# Side-chain swaps in a minibinder against a response regulator receiver domain

The target is a response regulator receiver domain-containing protein from Roseobacteraceae.

Target sequence: MANDLAGRTVLLVEDEFLVRLDLSWLLEEHGATVVSAGDLAEGLGHADGAWDVALLDVRLPDGDVFPLAEKLAERSVPLVFHSGHARLERLQRRFPGATILAKPSRNEVLVRTLASQAV

Starting binder sequence: SREEEEEELEREYRMLKEMMRRRERSYDAAIEEGDERAAEFAERFMAFIEPLIREVEERLRRLRQ

A model of the two together, with the target as the first chain:
Amino acid sequence: MANDLAGRTVLLVEDEFLVRLDLSWLLEEHGATVVSAGDLAEGLGHADGAWDVALLDVRLPDGDVFPLAEKLAERSVPLVFHSGHARLERLQRRFPGATILAKPSRNEVLVRTLASQAV
Amino acid sequence: SREEEEEELEREYRMLKEMMRRRERSYDAAIEEGDERAAEFAERFMAFIEPLIREVEERLRRLRQ
Repeated sequence: MANDLAGRTVLLVEDEFLVRLDLSWLLEEHGATVVSAGDLAEGLGHADGAWDVALLDVRLPDGDVFPLAEKLAERSVPLVFHSGHARLERLQRRFPGATILAKPSRNEVLVRTLASQAV
Repeated sequence: SREEEEEELEREYRMLKEMMRRRERSYDAAIEEGDERAAEFAERFMAFIEPLIREVEERLRRLRQ
């Protein structure tokens, strides 16, 4: 069985507990090591880690993810935004190298996207 | 409201059941392939999820009385 994310470390930021749990296990099934955060403050506490890719929900209970995304981008961490019906223009303008996935996304698309972006 | 709480619990229940089904399929595939590590991984997840399912079932039962 191919482990598409084998040896990769993923920062996952998602505010809904069950969604965060499900995504963590999905990524771990594909070989990733996952560190997750449920809000912006927790995510910022992980900003200086060694991440191969970050999967970021855009809206969090304590604010939008942009301060974290900026810190990660400064460190050249590839960003994948997992966004609802948000307009793409602002995200693309602020983070031109980032990938944006609309919610909901199929598991295989999400895994494939993260694998393709991970350095 | 009670109606809003029930809807949220039903949503949580559907999510948990779907998570369980996916891991049951992972377990079955691992057994078929002889991959004991993958089977143990799936079993640990199912064991973690099972009490969450029971909790939601109990809360739904109490709410619907």

All structures and outcomes here are model-based predictions, and none has been tested experimentally.

## Mutant 1

With Glu18→Arg/Arg23→Lys/Phe48→His, the binder is predicted to grip the target far worse than the template (the best design so far, here the starting sequence). In the template, Arg23 on helix 1 forms salt bridges with target Asp22 and Glu29, Phe48 on helix 2 rests against target Leu21, and Glu18 has no lasting partner. The mutant cannot be placed reliably on the target. A shorter cation and a more polar ring may both contribute.

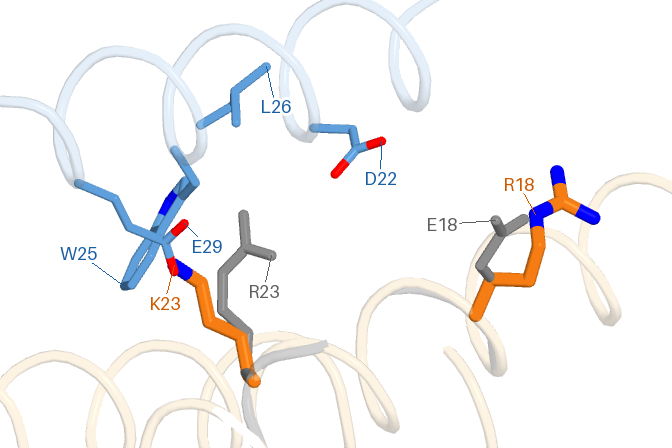
Arg23→Lys and Glu18→Arg overlaid on the template's pose near target Asp22, Trp25, Leu26 and Glu29, with old side chains gray, new ones orange and target residues blue. These views use one predicted model apiece and draw its polar contacts as dashes; only those that persist from model to model count as bonds in the text.

## Mutant 2

The Leu16→Glu/Arg22→Gln mutant is predicted to be a much weaker binder than the template. Binder Leu16 normally meets target Leu18, while Arg22 pairs with target Asp22. Putting a charge into a hydrophobic contact and neutralizing a salt bridge could each explain why no dependable binding mode emerges.

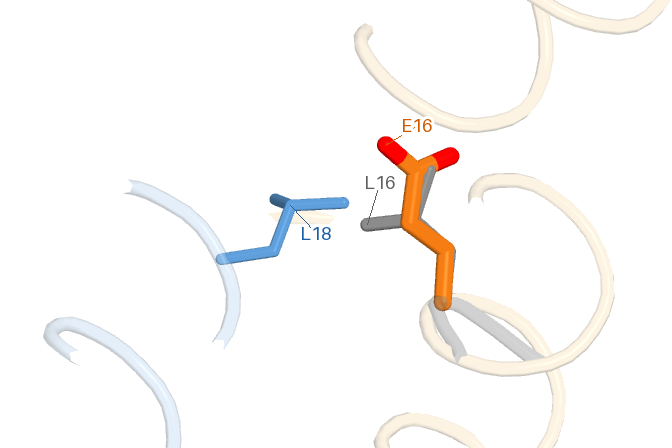
Leu16→Glu overlaid on the template's pose beside target Leu18.

## Mutant 3

In the Phe45→Lys mutant, the computed bond with the target is far stronger than in the template. On helix 2, phenylalanine touches target Leu21 and Trp25, whereas lysine keeps just Trp25. Binder Met19 and Ile49 now also reach that tryptophan, and Phe48 reaches target Phe17. Meanwhile, binder Arg23, Ser26 and Phe41 release target Asp22, Glu29 and Trp25, respectively.

Replacing a bulky ring with a flexible chain may let both helices settle around the target's indole. This mutant becomes the template.

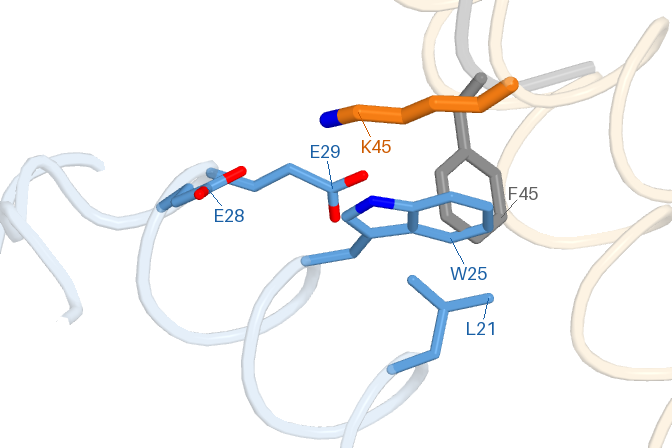
Phe45→Lys with target Leu21, Trp25, Glu28 and Glu29.

## Mutant 4

The binder with Glu43→Arg/Phe48→Ile/Ile49→Leu is expected to bind more avidly than the template. Binder Phe48 spans target Phe17, Leu21 and Trp25, but Ile48 retains only Trp25. Position 49 stays against that same ring, and position 43 has no stable contact before or after. Aliphatic chains may fit the indole better, although the contacts do not clearly explain the gain. All three swaps enter the template.

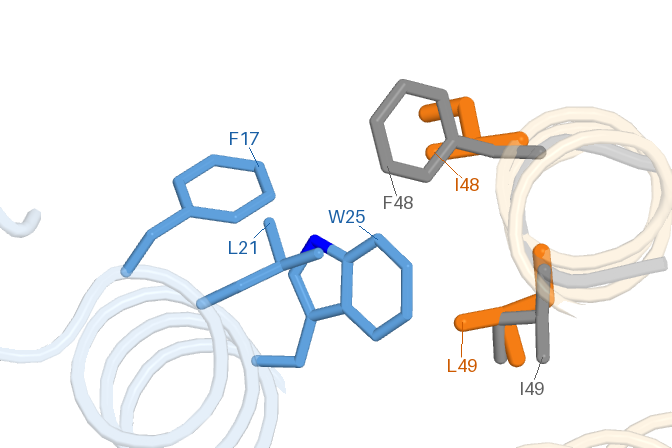
Phe48→Ile and Ile49→Leu with target Phe17, Leu21 and Trp25.

## Mutant 5

If Met15→Leu/Glu36→Pro/Pro51→Gly is introduced, binding is predicted to stay about the same. On helix 1, Leu15 preserves methionine's contacts with target Leu18 and Val19 but gives up target Asp22, suggesting that the hydrophobic part matters most. Binder positions 36 and 51 do not engage the target in either form. The template is unchanged.

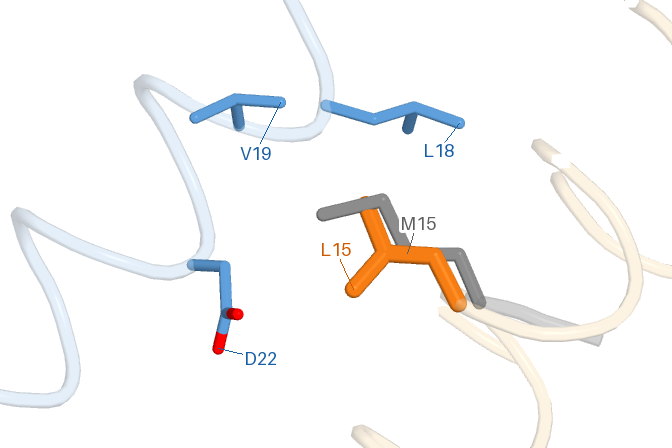
Met15→Leu with target Leu18, Val19 and Asp22.

## Mutant 6

With Glu12→Gln/Met15→Leu/Lys17→Gln, the binder's modelled grip is about the same as the template's. Gln12 lies against target Leu18 as glutamate does, so this contact seems not to need a charge. Binder Leu15 keeps target Leu18 but loses Val19 and Asp22. Binder position 17 remains unengaged, and Glu8 comes near the like-charged target Glu16. These swaps are not kept.

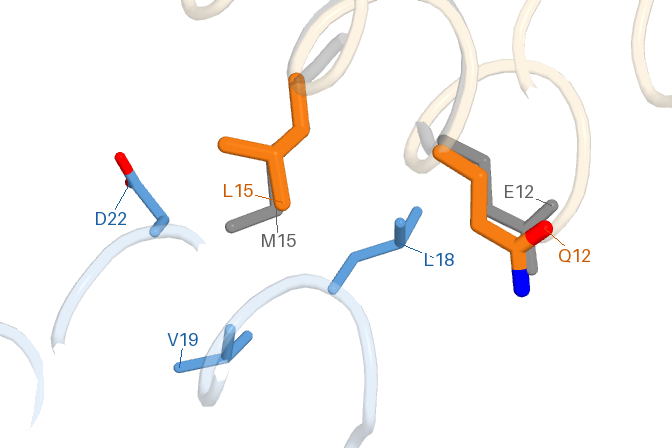
Met15→Leu and Glu12→Gln with target Leu18, Val19 and Asp22.

## Mutant 7

The Leu16→Tyr/Arg23→Ile/Leu49→Ile mutant is computed to be a far weaker binder than the template, and its placement is uncertain. The template's Arg23 lies along target Trp25 and pairs with Glu29, a charge interaction isoleucine cannot supply. The other swaps alter side chains facing target Leu18 and Trp25, so the loss cannot be assigned to one position.

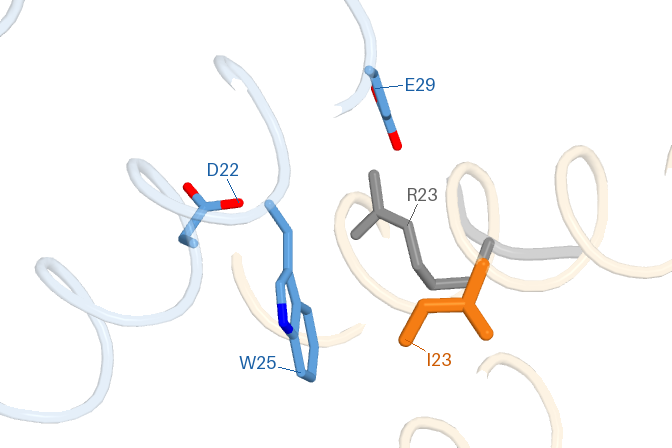
Arg23→Ile with target Asp22, Trp25 and Glu29.

## Mutant 8

In the Leu16→Phe mutant, the predicted bond with the target is much weaker than in the template. Phenylalanine still touches target Leu18, so a lost contact is not the explanation. Hydrophobicity alone appears insufficient at this helix 1 site, which may depend on leucine's particular branched shape.

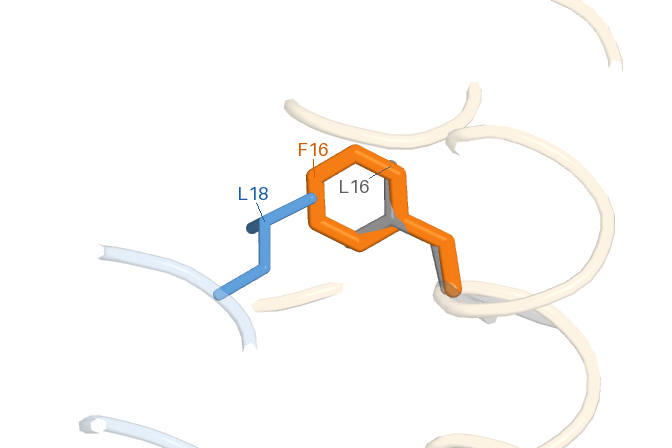
Leu16→Phe beside target Leu18.

## Mutant 9

The binder with Arg23→Trp is expected to bind less avidly than the template. The new ring lies against target Trp25 and Glu29, and binder Phe41 gains target Glu28 and Glu29. However, arginine's salt bridge to Glu29 disappears, as does the one that Lys45 makes in the current template. Extra packing apparently fails to replace charge pairing on this acidic patch.

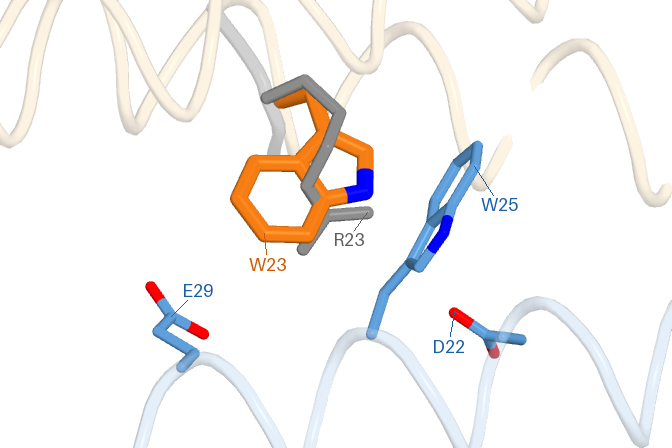
Arg23→Trp with target Asp22, Trp25 and Glu29.

## Mutant 10

If Arg11→Tyr/Leu16→Trp/Leu49→Val is introduced, binding is predicted to weaken sharply. Binder position 11 trades a salt bridge with target Glu16 for a hydrogen bond and packing. Trp16 extends from target Leu18 to Leu21, and Val49 stays on target Trp25.

The binder also shifts: its Arg23 gains a salt bridge to target Asp22, its Met15 leaves that aspartate, and its Lys45 parts from target Glu29. The bulky Trp16 may drive this movement, though its effect is not isolated.

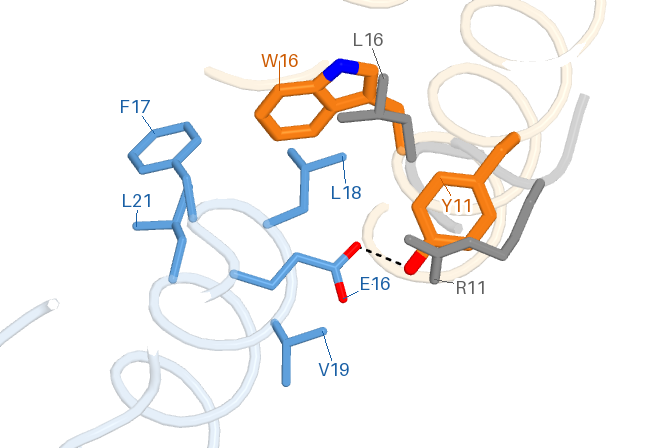
Arg11→Tyr and Leu16→Trp with target Glu16, Phe17, Leu18, Val19 and Leu21.

## Mutant 11

With Leu16→Met/Leu49→Asp, the binder is predicted to grip the target far worse. The template's leucines meet target Leu18 and Trp25, respectively, whereas the mutant finds no convincing position. Burying aspartate against an indole would carry a desolvation cost, and methionine may reproduce leucine's shape poorly.

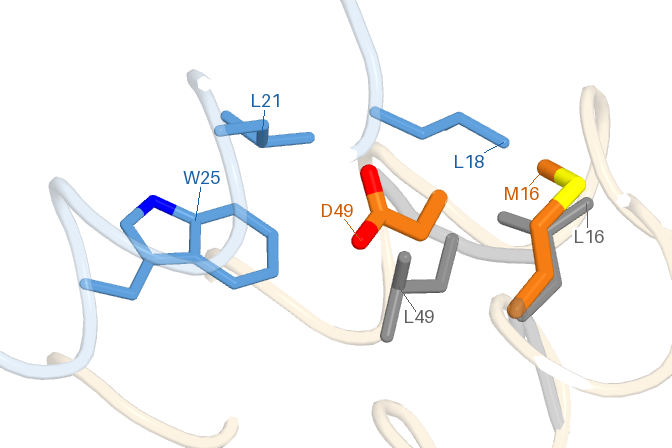
Leu16→Met and Leu49→Asp overlaid on the template's pose near target Leu18, Leu21 and Trp25.

## Mutant 12

The Arg23→Glu/Ser26→Phe/Ile48→Thr mutant is modelled as a weaker binder than the template. Glu23 loses arginine's hold on target Trp25 and Glu29, plausibly through charge repulsion. Phe26, like serine, finds no regular partner, and Thr48 remains on target Trp25. Binder Phe41 and Leu52 gain target Glu29 and Phe17, but binder Glu12, Met15 and Met19 lose target Leu18, Asp22 and Leu21, respectively, suggesting that helix 1 sits less snugly.

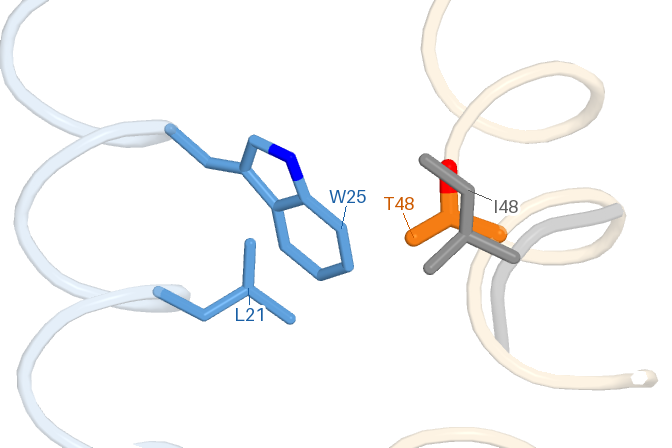
Ile48→Thr with target Leu21 and Trp25.

## Mutant 13

In the Leu49→Trp mutant, the computed bond with the target is far weaker than in the template. Leucine sits against target Trp25, but with tryptophan no well-defined complex is obtained. The space between helix 2 and the target's indole is probably too small for another large ring.

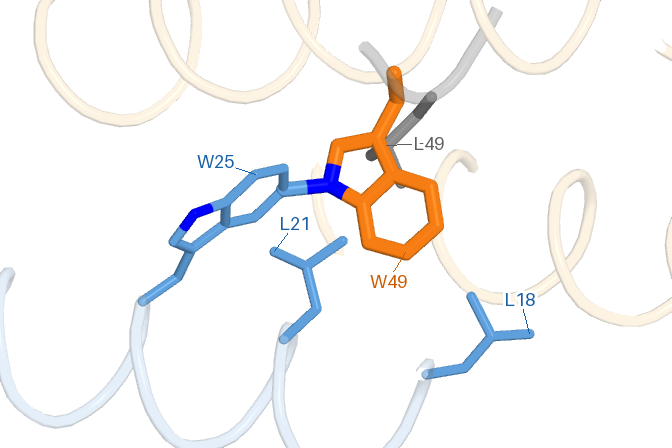
Leu49→Trp with target Leu18, Leu21 and Trp25.

## Mutant 14

The binder with Leu16→Tyr/Arg23→Gly is expected to bind much less avidly than the template, and it does not dock reliably. Glycine removes the side chain that engages target Trp25 and Glu29, and may also destabilize helix 1. Tyrosine facing target Leu18 could be damaging by itself, judging from Leu16→Phe.

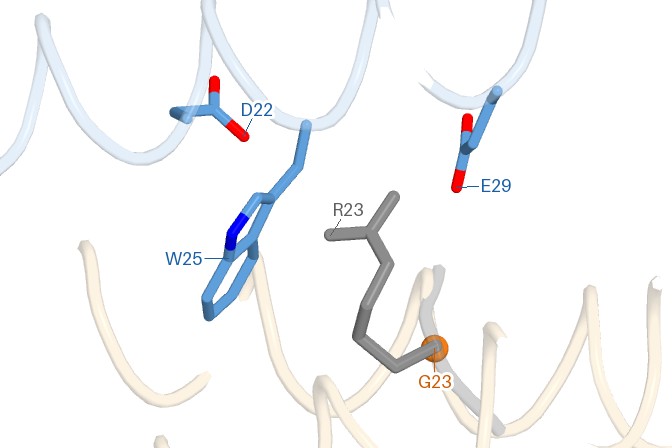
Arg23→Gly with target Asp22, Trp25 and Glu29.

## Mutant 15

If Lys45→Glu/Leu49→Met is introduced, predicted binding weakens greatly. Both template residues touch target Trp25, and Lys45 also pairs with target Glu29. The mutant's orientation is unresolved. Turning that attraction into repulsion is a likely cause, although methionine may also fit the ring less well.

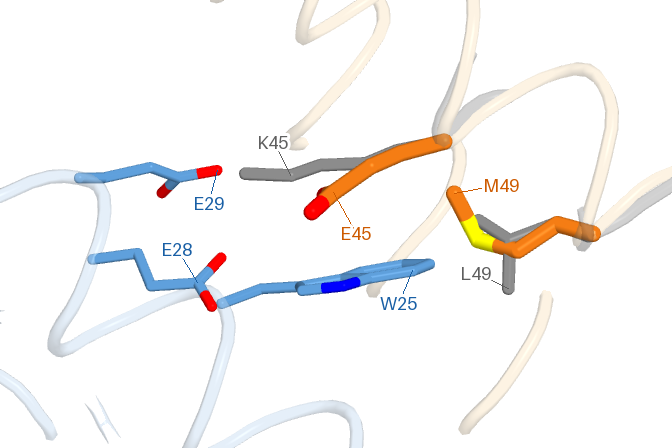
Lys45→Glu and Leu49→Met overlaid on the template's pose near target Trp25, Glu28 and Glu29.

## Mutant 16

With Arg22→Asn/Leu52→Lys, the binder is predicted to grip the target worse. Arg22's salt bridge to target Asp22 gives way to an asparagine that merely brushes target Asp22 and Asn107. Binder Leu52 grazes target Phe17 and Leu18, and lysine grazes only Phe17. The lost ion pair is the more obvious explanation, but either swap may contribute.

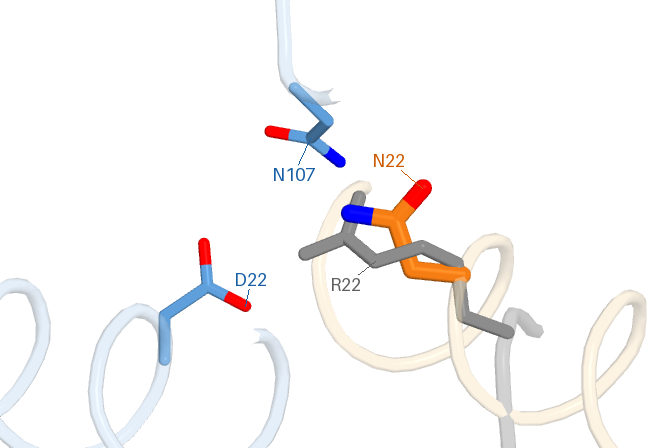
Arg22→Asn with target Asp22 and Asn107.

## Mutant 17

The Ser26→Leu/Leu63→Val mutant is predicted to be a stronger binder than the template. Where serine has no persistent contact, binder Leu26 leans on target Glu29. Binder Arg22 switches its salt bridge from target Asp22 to Glu29, while Arg23 picks up Asp22. Binder position 63 remains unengaged, so the changes around position 26 are the likelier, though unproven, source of the gain. Both swaps are kept.

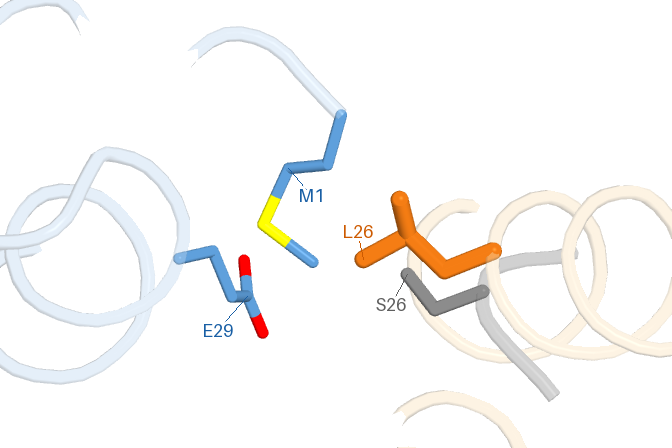
Ser26→Leu with target Met1 and Glu29.

## What the target wants from a binder

Mutant 17 is the best design overall, with far stronger predicted binding than the start and a confidently modelled interface. It carries Ser26→Leu/Glu43→Arg/Phe45→Lys/Phe48→Ile/Ile49→Leu/Leu63→Val.

Final binder sequence: SREEEEEELEREYRMLKEMMRRRERLYDAAIEEGDERAAEFARRKMAILEPLIREVEERLRRVRQ

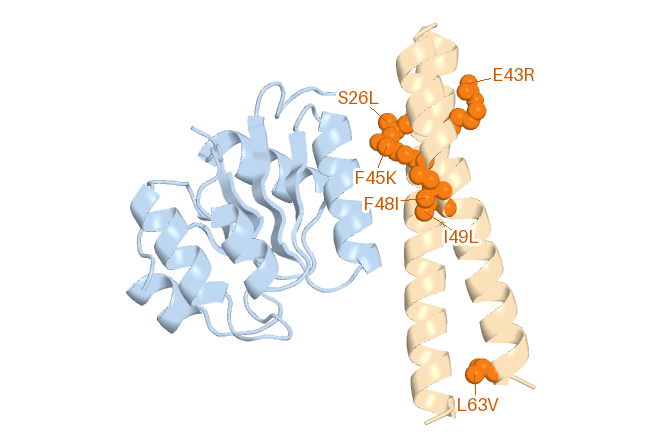
The final complex, with the target pale blue, the binder pale orange and side chains that differ from the start as orange spheres.

The predictions favor moderately sized, nonaromatic side chains against the target's hydrophobic residues. Binder Leu16 and Met15 cover target Leu18, with Met15 also reaching Val19, while binder Met19, Ile48 and Leu49 gather around target Trp25. Position 15 appears to tolerate leucine, and position 12 glutamine.

For the target's acids, the predictions favor long cationic side chains: binder Arg11 for target Glu16, Arg23 for target Asp22, and Arg22, Arg23 and Lys45 for target Glu29, with binder Leu26 alongside. Arg23 and Lys45 seem especially well suited because they also lie against target Trp25.

The predictions disfavor aromatic rings at binder positions 16, 23, 45 and 49, each supported by a single swap. Combined swaps also argue against acids at those positions and against removing the positive charge at position 22.